The target was a ZinT domain-containing protein from Bacillota.

Target sequence, possibly a single domain of the protein: MKEPHYHLYLDDDEHSIIIRSLNTLKTELIENGITTDAVDDLIVKVGHAPQKKLKVVEKSVDDAR

Starting antibody Fv, numbered sequentially along each chain: VH: QITLKESGPTLVKPTQTLTLTCTVSGFSLTRYDVHWIRQPPGKALEWLGVIFRNGKTLYNAAFMSRLTITKDNSKNQVVLTMNNMDPVDTATYYCARIAYFRETFAYWGQGTLVTVSS VL: DIQMTQSPSSLSASVGDRVTITCKASQDIVLLLAWYQQKPGKAPKLLIYDGKYRATGVPDRFSGSGYGTDFTFTISSLQPEDIATYFCQQDMGFPYTFGQGTKLEIK

Computed backbone of the complex, before any changes:
């Protein structure tokens, strides 16, 4: 059984805000002597997210995303 | 209005200890970190270290053996101490603060040139 | 440490020209790069943060672009007051590191 995942469709501003927010959290973790491993991985993952223009197609009422 | 101002000696002899004071206004040292950055003449800026709002410090490994940053929250002062000064340490020394969110070093002191010579 | 390599080291241009400066990081910094202007005898002034956003009060002629390791700073129409040295800085990780600078002169 495959575990479900979340999908996001971010514009440039949203992407930039997420990266900045994660790096700000990283600095706070360093200040408090807390490991940054999870935040480091997430910065790389979000930073390397594919940049593509997706086409939205019309579907039934229960097609939520 | 947010300001930072460096003060201290402009001439130091080799082997002496440099002490610089950054006096801040318009914000609390309990809420914002303060960084020290220097610029040797004609060269790139070098980040020296930071004193975090909680009082902990982080230093650039290249300087950490001779560098101490302290602060007094009630006096609005951050103090840089650098031991065993050498002519290569001649530089303009700045204190700087990051803006609240996203903007990097948005607030700088005017800088103070420290010359190290006999 | 993340090394920042900036080019050109100096540049001469006329008022109204489009000016382009590049900065390359030795490792991936995603978008976490700032551009500064520094006039002789003055502290650096922040122009661009997070690769492309103008700091408060910075004129529209200043812009930034790039991602990963390769970043570009542009002045769309050079003005006489833009004589300065320009630096990039990465703020992805400590120690923060700066480019050597590009000295911009007007003919």
């Amino acid at each position: 059984m495959k575990e479900p995942h979340y999908h996001l469709y971010l514009d440039d501003d949203e992407h930039s805000i997420i990266i900045r927010s994660l790096n700000t959290l990283k600095t706070e973790l360093i200040e408090n002597g807390i490991t940054t491993d999870a935040v480091d991985d997430l910065i790389v993952k979000v930073g390397h997210a594919p940049q593509k223009k997706l086409k939205v197609v019309e579907k039934s009422v229960d097609d939520a995303r | 209005q947010i300001t930072l101002k460096e003060s201290g000696p402009t001439l130091v002899k080799p082997t002496q200890t440099l002490t610089l004071t950054c006096t801040v206004s318009g914000f609390s040292l309990t809420r914002y970190d303060v960084h020290w950055i220097r610029q040797p003449p004609g060269k790139a800026l070098e980040w020296l270290g930071v004193i975090f709002r909680n009082g902990k410090t982080l230093y650039n490994a290249a300087f950490m053996s001779r560098l101490t940053i302290t602060k007094d929250n009630s006096k609005n002062q951050v103090v840089l101490t650098m031991n065993n000064m050498d002519p290569v340490d001649t530089a303009t020394y700045y204190c700087a603060r990051i803006a609240y969110f996203r903007e990097t070093f948005a607030y700088w002191g005017q800088g103070t040139l420290v010359t190290v010579s006999s | 440490d993340i090394q920042m390599t900036q080019s050109p080291s100096s540049l001469s241009a006329s008022v109204g020209d489009r000016v382009t400066i590049t900065c390359k990081a030795s490792q991936d910094i995603v978008l976490l790069l700032a551009w500064y202007q520094q006039k002789p005898g003055k502290a650096p002034k922040l122009l661009i943060y997070d690769g492309k956003y103008r700091a408060t009060g910075v004129p529209d002629r200043f812009s930034g672009s790039g991602y990963g390791t390769d970043f570009t700073f542009t002045i769309s129409s050079l003005q006489p007051e833009d004589i300065a040295t320009y630096f990039c800085q990465q703020d992805m990780g400590f120690p923060y590191t700066f480019g050597q600078g590009t000295k911009l002169e007007i003919k």

The structures and binding effects described here, however plausible, were computed and not measured.

## Design 1

Heavy-chain Phe52Tyr/Arg102Ile with light-chain Leu32Thr/Asp91Ser was expected to be a far weaker binder than the parent sequence, here the starting antibody. No reliable pose emerged. In the parent, Phe52 lay against target Glu31, while Arg102, Leu32 and Asp91 converged on target Arg20, the aspartate through a salt bridge. Disturbing that cluster was a plausible cause.

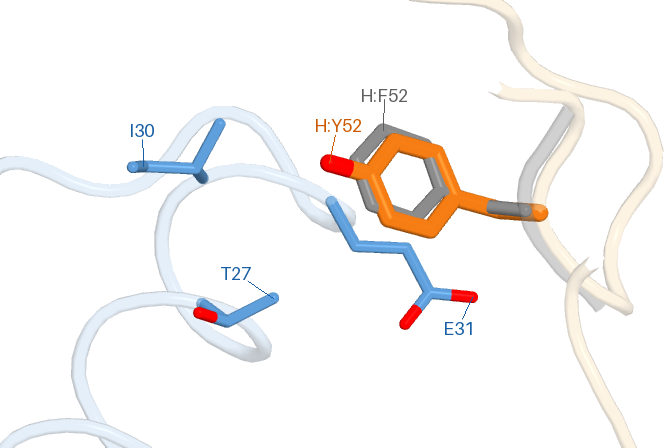
Heavy-chain Phe52Tyr is overlaid on the parent pose near target Thr27, Ile30 and Glu31, with the old side chain gray, the new one orange and target residues blue. Each close-up shows one of several predicted models, with close polar atoms joined by dashes; the text counts only contacts that most of the models share.

## Design 2

Predicted affinity decreased sharply with heavy-chain Asn54Arg and light-chain Asp50Phe. Asn54 had packed against target Glu31 and hydrogen-bonded to it through its own backbone, whereas the arginine only grazed it. Phe50 still met target Arg20 but could not replace the aspartate's salt bridge, probably leaving that charge less well compensated.

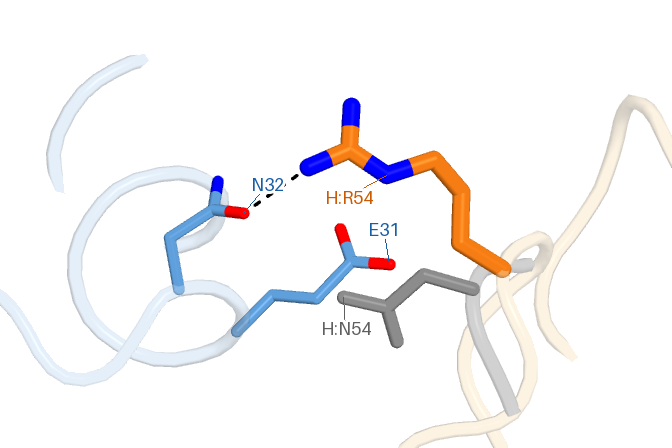
Heavy-chain Asn54Arg is shown beside target Glu31 and Asn32.

## Design 3

Light-chain Lys52Arg left predicted affinity essentially unchanged and was not kept. The lysine's salt bridge to target Asp12 gave way to packing on that residue and hydrogen bonds to its backbone and to target Ser16. Light-chain Tyr53 lost its packing on target Asp13, and the exchanges apparently balanced.

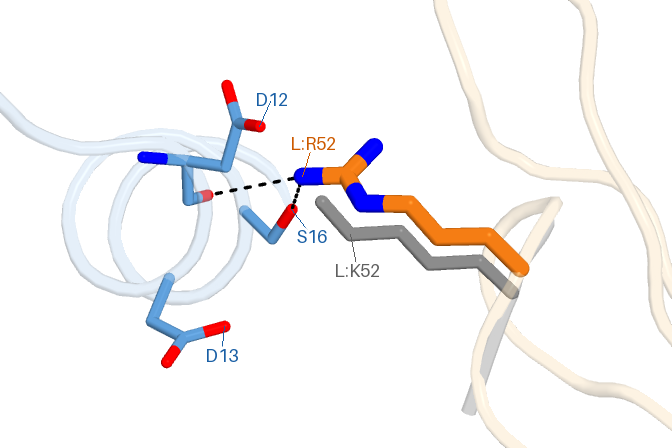
Light-chain Lys52Arg is shown with target Asp12, Asp13 and Ser16.

## Design 4

Heavy-chain Phe52Lys/Phe101Tyr with light-chain Lys52Tyr/Asp91Asn was a much poorer predicted binder, and it could not be placed with confidence. The light-chain mutations removed the charges that had paired with target Asp12 and Arg20, and heavy-chain position 52 lost its ring against target Glu31. Any of these could have contributed.

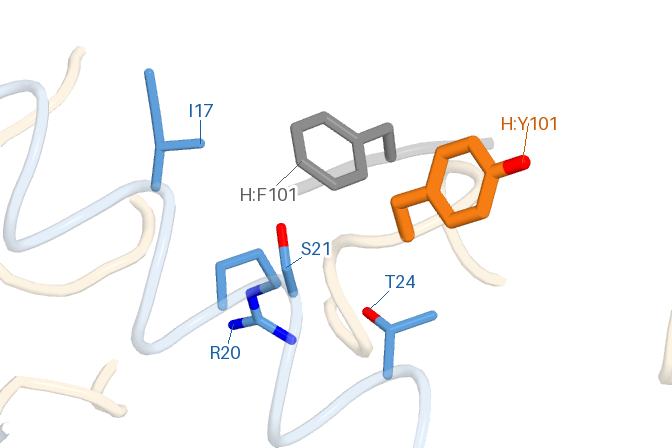
Heavy-chain Phe101Tyr is superimposed on the parent pose, near target Ile17, Arg20, Ser21 and Thr24.

## Design 5

Combining heavy-chain Asp33His/Phe52Tyr/Arg53Lys with light-chain Tyr53Asn was predicted to diminish binding greatly. The pose was uncertain. Replacing Asp33 might have relieved repulsion from target Glu31, but the same design altered Phe52 and Arg53, which held that glutamate, and removed the tyrosine that lay across target Asp13 and Ser16.

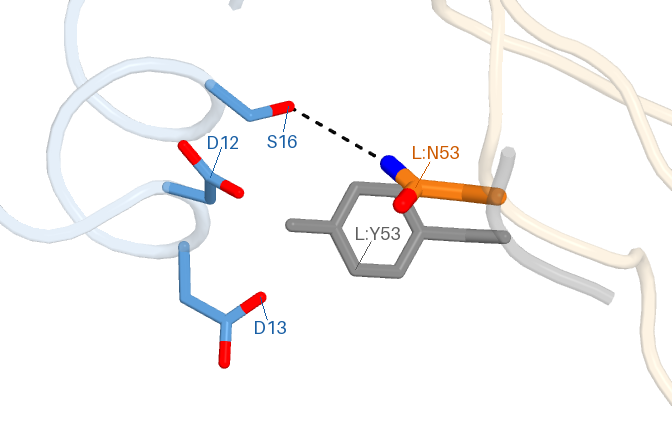
Light-chain Tyr53Asn appears with target Asp12, Asp13 and Ser16.

## Design 6

The predicted effect of heavy-chain Asn54Arg with light-chain Met92Leu was neutral, so the parent sequence stayed. Arg54 formed salt bridges with target Glu28 and Glu31, but heavy-chain Arg53 lost its own to Glu31, as though one arginine had displaced the other. The Leu92 backbone hydrogen-bonded to target Lys26. Tolerance of Asn54Arg here suggested that light-chain Asp50Phe had been the greater liability in design 2.

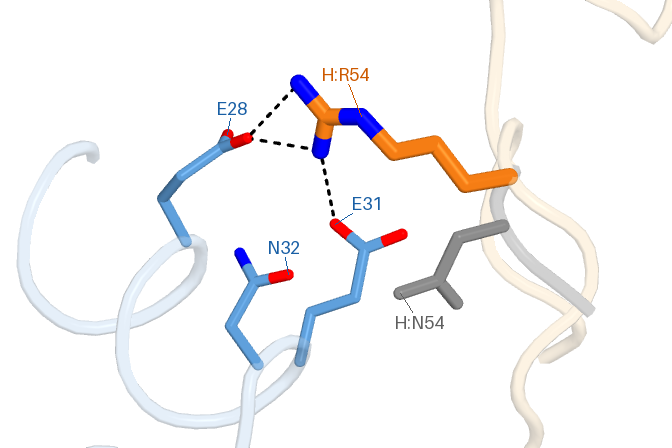
Heavy-chain Asn54Arg is shown with target Glu28, Glu31 and Asn32.

## Design 7

Heavy-chain Phe52Tyr with light-chain Asp50Asn was expected to be a much weaker binder, and it gave no trustworthy pose. Asparagine preserved the shape of Asp50 but not the charge that had paired with target Arg20. That again pointed to the salt bridge, although the hydroxyl added near target Glu31 could also have mattered.

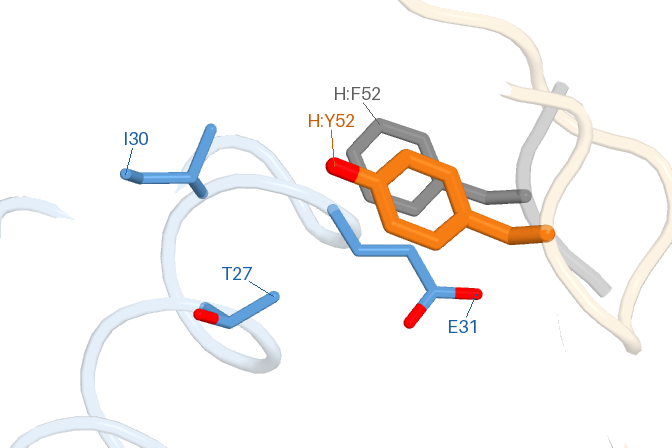
Heavy-chain Phe52Tyr appears beside target Thr27, Ile30 and Glu31.

## Design 8

Heavy-chain Thr104Val with light-chain Val30Ile/Leu32His/Phe94Tyr had a strongly negative predicted effect, and the binding mode was unresolved. In the parent, Leu32 nestled among target Ile19, Arg20 and Asn23, and Phe94 rested on target Thr27 and Ile30. More polar replacements may have suited those packing sites poorly, though no mutation could be singled out.

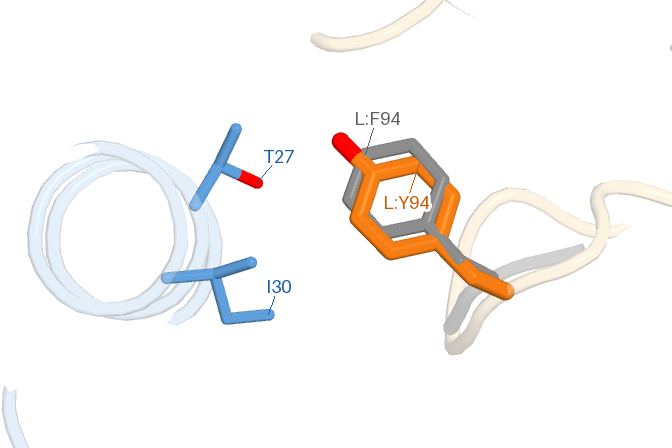
Light-chain Phe94Tyr is laid onto the parent pose beside target Thr27 and Ile30.

## Design 9

Predicted affinity decreased with heavy-chain Leu58Phe and light-chain Leu31Tyr. Phe58 reached target Ile30 more fully, and Tyr31 kept the leucine's packing on target Ser16 and Ile19 while adding hydrogen bonds to target His15 and Ser16. Nearby, light-chain Val30 shifted from target Ile19 to Gly47. These mostly favorable-looking contacts did not explain the decline.

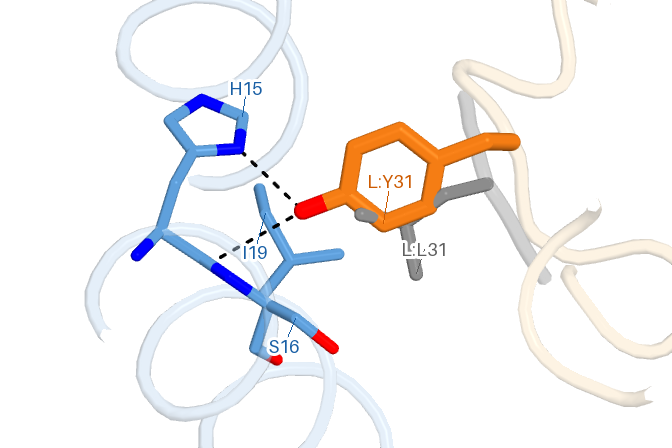
Light-chain Leu31Tyr is shown with target His15, Ser16 and Ile19.

## Design 10

Heavy-chain Phe52His with light-chain Asp28Leu was a far poorer predicted binder, with no dependable pose. Leucine could not reproduce the aspartate's hydrogen bond to target His48, and histidine offered target Glu31 a smaller, more polar ring. The design may thus have loosened separate parts of the interface at once.

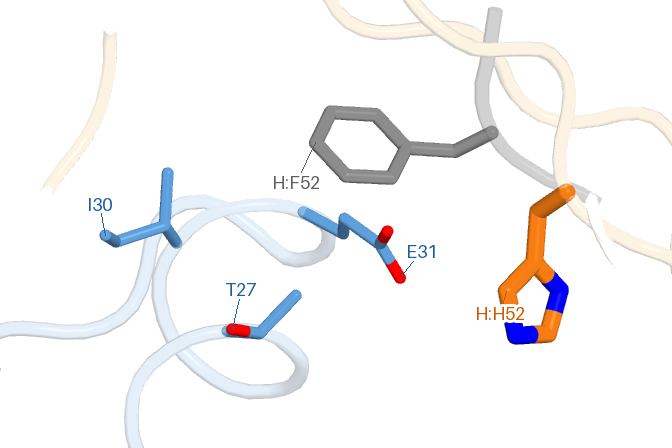
Heavy-chain Phe52His is drawn with target Thr27, Ile30 and Glu31.

## Design 11

On its own, heavy-chain Phe52Tyr was predicted to diminish binding. The ring still lay against target Glu31, but light-chain Phe94 lost its packing on target Thr27, so accommodating the hydroxyl may have disturbed the local fit. The penalty was smaller than in designs 1, 5 and 7, implying that their other mutations added to it. In design 7, that meant light-chain Asp50Asn.

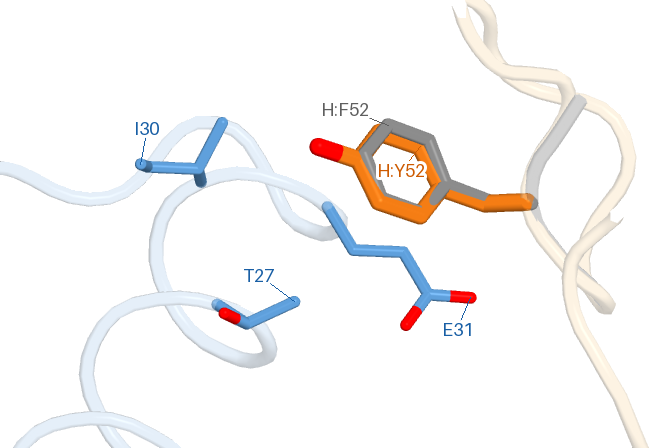
Heavy-chain Phe52Tyr is shown among target Thr27, Ile30 and Glu31.

## Design 12

Heavy-chain Arg102Val with light-chain Leu31Lys/Met92Gln/Phe94Leu was expected to be a weaker binder. Lys31 gained a salt bridge to target Asp12 and hydrogen bonds to His15 and Ser16, while Gln92 stayed peripheral. However, Val102 and heavy-chain Phe101 no longer packed against target Arg20, and Leu94 only brushed target Ile30. The lost packing perhaps outweighed the new polar contacts.

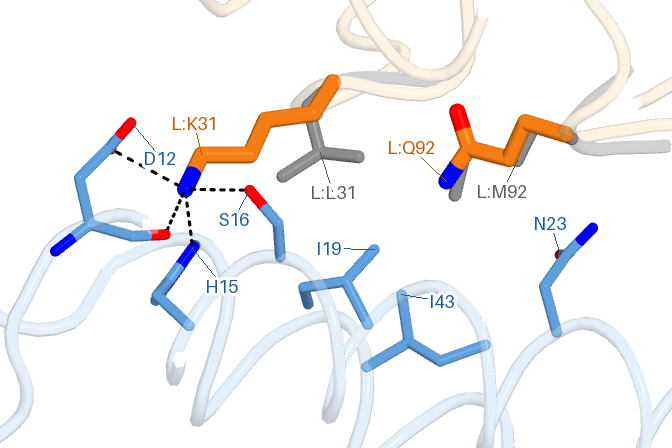
Light-chain Leu31Lys/Met92Gln appears with target Asp12, His15, Ser16, Ile19, Asn23 and Ile43.

## Design 13

Heavy-chain Phe101His made no appreciable difference to predicted affinity and was not retained. The phenylalanine had leaned on target Arg20, whereas histidine only skimmed Arg20 and Thr24. That particular ring contact seemed to contribute little.

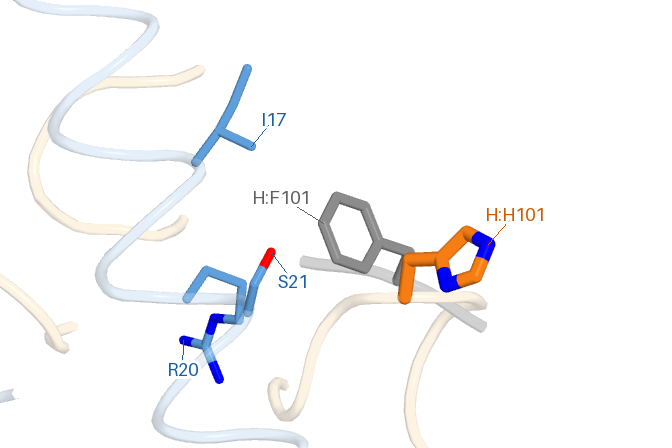
Heavy-chain Phe101His is shown near target Ile17, Arg20 and Ser21.

## Design 14

Light-chain Val30Tyr/Met92Leu was predicted to boost binding and became the parent sequence. Valine had touched target Ile19, while the longer tyrosine reached Ile43 and Gly47, where glycine's lack of a side chain plausibly left room for a ring. Position 92, previously marginal, made a backbone hydrogen bond to target Asn23. The tyrosine was an attractive explanation, but neither mutation was tested alone.

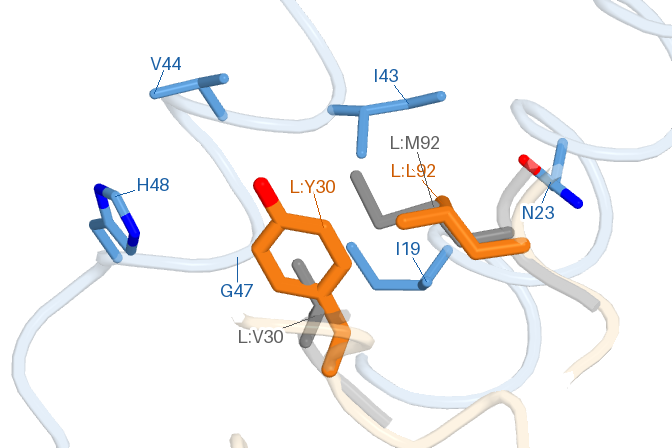
Light-chain Val30Tyr/Met92Leu is shown with target Ile19, Asn23, Ile43, Val44, Gly47 and His48.

## Design 15

Against the new parent, heavy-chain Phe52Arg/Asn54His/Lys56Asn with light-chain Tyr30Gln had a strongly negative predicted effect. No convincing pose was found. The design gave up the aromatic rings that met target Glu31 and the Ile43 and Gly47 patch, along with the asparagine that hydrogen-bonded to Glu31, leaving several possible causes.

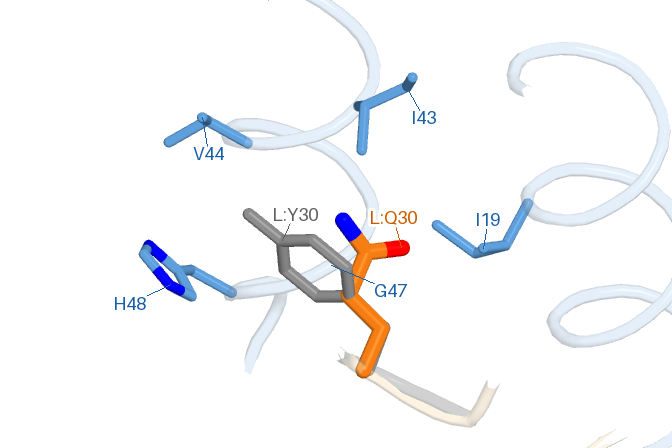
Light-chain Tyr30Gln is overlaid on the parent pose, near target Ile19, Ile43, Val44, Gly47 and His48.

## Design 16

Predicted affinity increased with heavy-chain Arg53Lys alone, and the mutation was carried forward. Lysine preserved the salt bridges that arginine made to target Glu28 and Glu31 in the parent, and added packing and a backbone hydrogen bond to Glu31. The slimmer side chain probably let the loop settle closer while supplying the same charge.

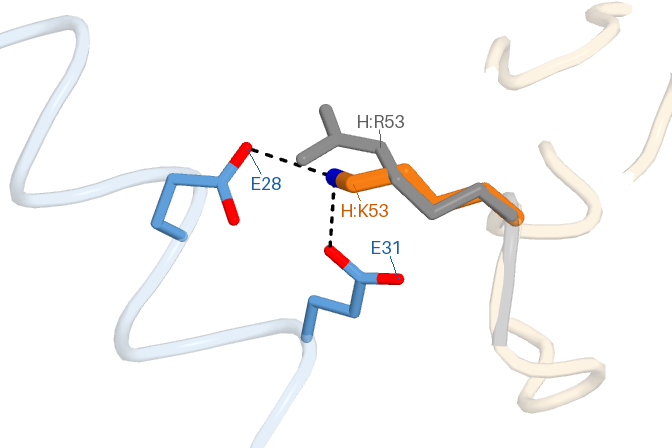
Heavy-chain Arg53Lys appears beside target Glu28 and Glu31.

## Design 17

Heavy-chain Lys56Asn with light-chain Leu31Ile/Lys52Arg/Gly93Asn was a better predicted binder and became the parent sequence. Asn56 hydrogen-bonded to the backbone of target Glu31, and Asn93 to target Lys26, from positions that had made little or no contact. Ile31 kept the packing on target Ser16 and Ile19. Arg52 retained a salt bridge to target Asp13, trading the one to Asp12 for packing and hydrogen bonds to the Asp12 backbone and Ser16. Since Lys52Arg alone had been neutral in an earlier parent, the asparagines were plausible contributors, but the gain belonged to the set.

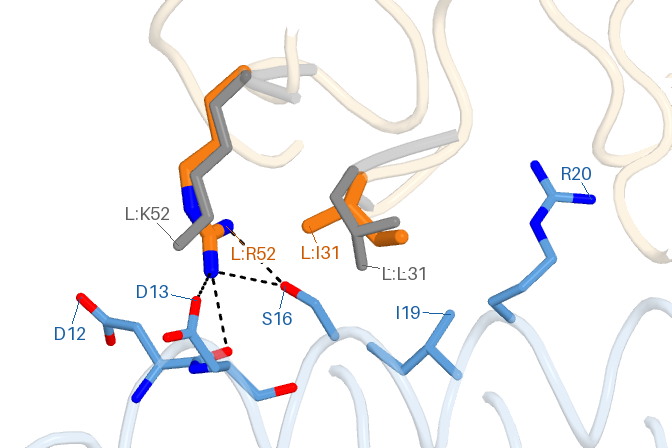
Light-chain Leu31Ile/Lys52Arg is drawn with target Asp12, Asp13, Ser16, Ile19 and Arg20.

## Design 18

Heavy-chain Tyr100Gln/Glu103Gln/Thr104Asp/Ala106Leu left predicted affinity about the same and was not adopted. Gln103 hydrogen-bonded to target Arg20, Asn23 and Thr27, where the glutamate had made only glancing contact, and the other new residues had no persistent target partner. Heavy-chain Phe101 lost its packing on target Ile17, as did light-chain Tyr30 on target Ile19, possibly cancelling the benefit.

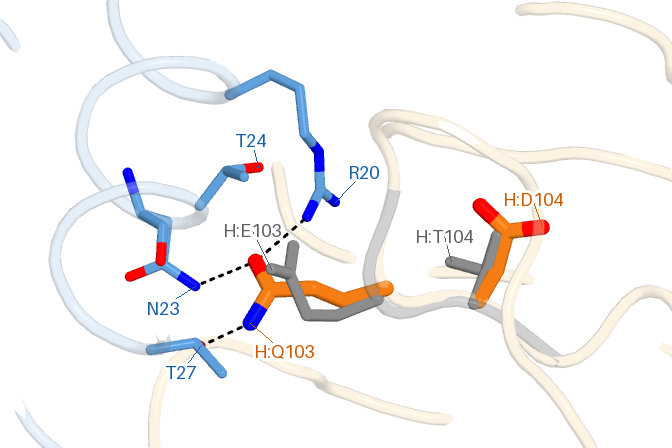
Heavy-chain Glu103Gln/Thr104Asp is shown with target Arg20, Asn23, Thr24 and Thr27.

## What the predictions favored

Design 17 was the best overall and was expected to be a far stronger binder than the starting antibody, with a confidently modelled interface. It carried heavy-chain Arg53Lys/Lys56Asn and light-chain Val30Tyr/Leu31Ile/Lys52Arg/Met92Leu/Gly93Asn.

Final sequence: VH: QITLKESGPTLVKPTQTLTLTCTVSGFSLTRYDVHWIRQPPGKALEWLGVIFKNGNTLYNAAFMSRLTITKDNSKNQVVLTMNNMDPVDTATYYCARIAYFRETFAYWGQGTLVTVSS VL: DIQMTQSPSSLSASVGDRVTITCKASQDIYILLAWYQQKPGKAPKLLIYDGRYRATGVPDRFSGSGYGTDFTFTISSLQPEDIATYFCQQDLNFPYTFGQGTKLEIK

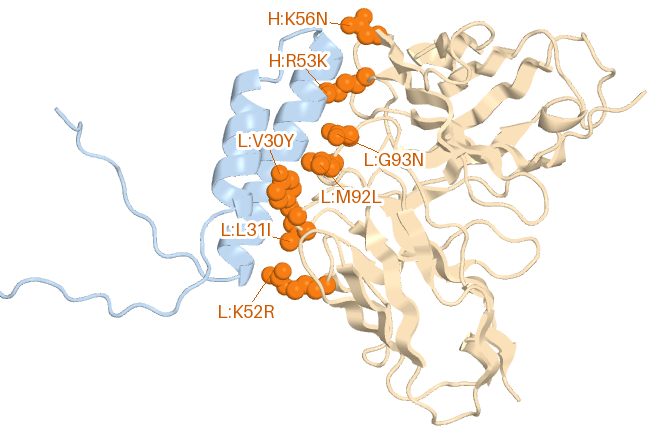
The whole final complex is shown with the target pale blue, the binder pale orange and the side chains that differ from the start as orange spheres.

The predictions favored meeting target Arg20 with acidic side chains at light-chain positions 50 and 91, flanked by light-chain Leu32 and heavy-chain Arg102. The evidence was clearest for Asp50. Around target Glu28 and Glu31, they favored heavy-chain phenylalanine over tyrosine at 52 and lysine over arginine at 53, each supported by a single mutation, with hydrogen-bonding asparagines at 54 and 56.

Elsewhere, the preferred light chain offered a basic residue at 52 and Tyr53 to target Asp12, Asp13 and Ser16, and an aliphatic residue at 31 to target Ile19. It placed Tyr30 against target Ile43 and Gly47 and Phe94 against target Thr27 and Ile30, while its Asp28 and Asn93 hydrogen-bonded to target His48 and Lys26, respectively. These preferences came largely from combined mutations and were less certain.

Designs that neutralized the acids facing target Arg20, replaced heavy-chain Phe52 or made light-chain Leu32 polar were all poorer predicted binders. Extra hydrogen bonds did not reliably help when packing was lost elsewhere. The predictions favored keeping the charge pairing and close packing at the center while extending contacts at the edges.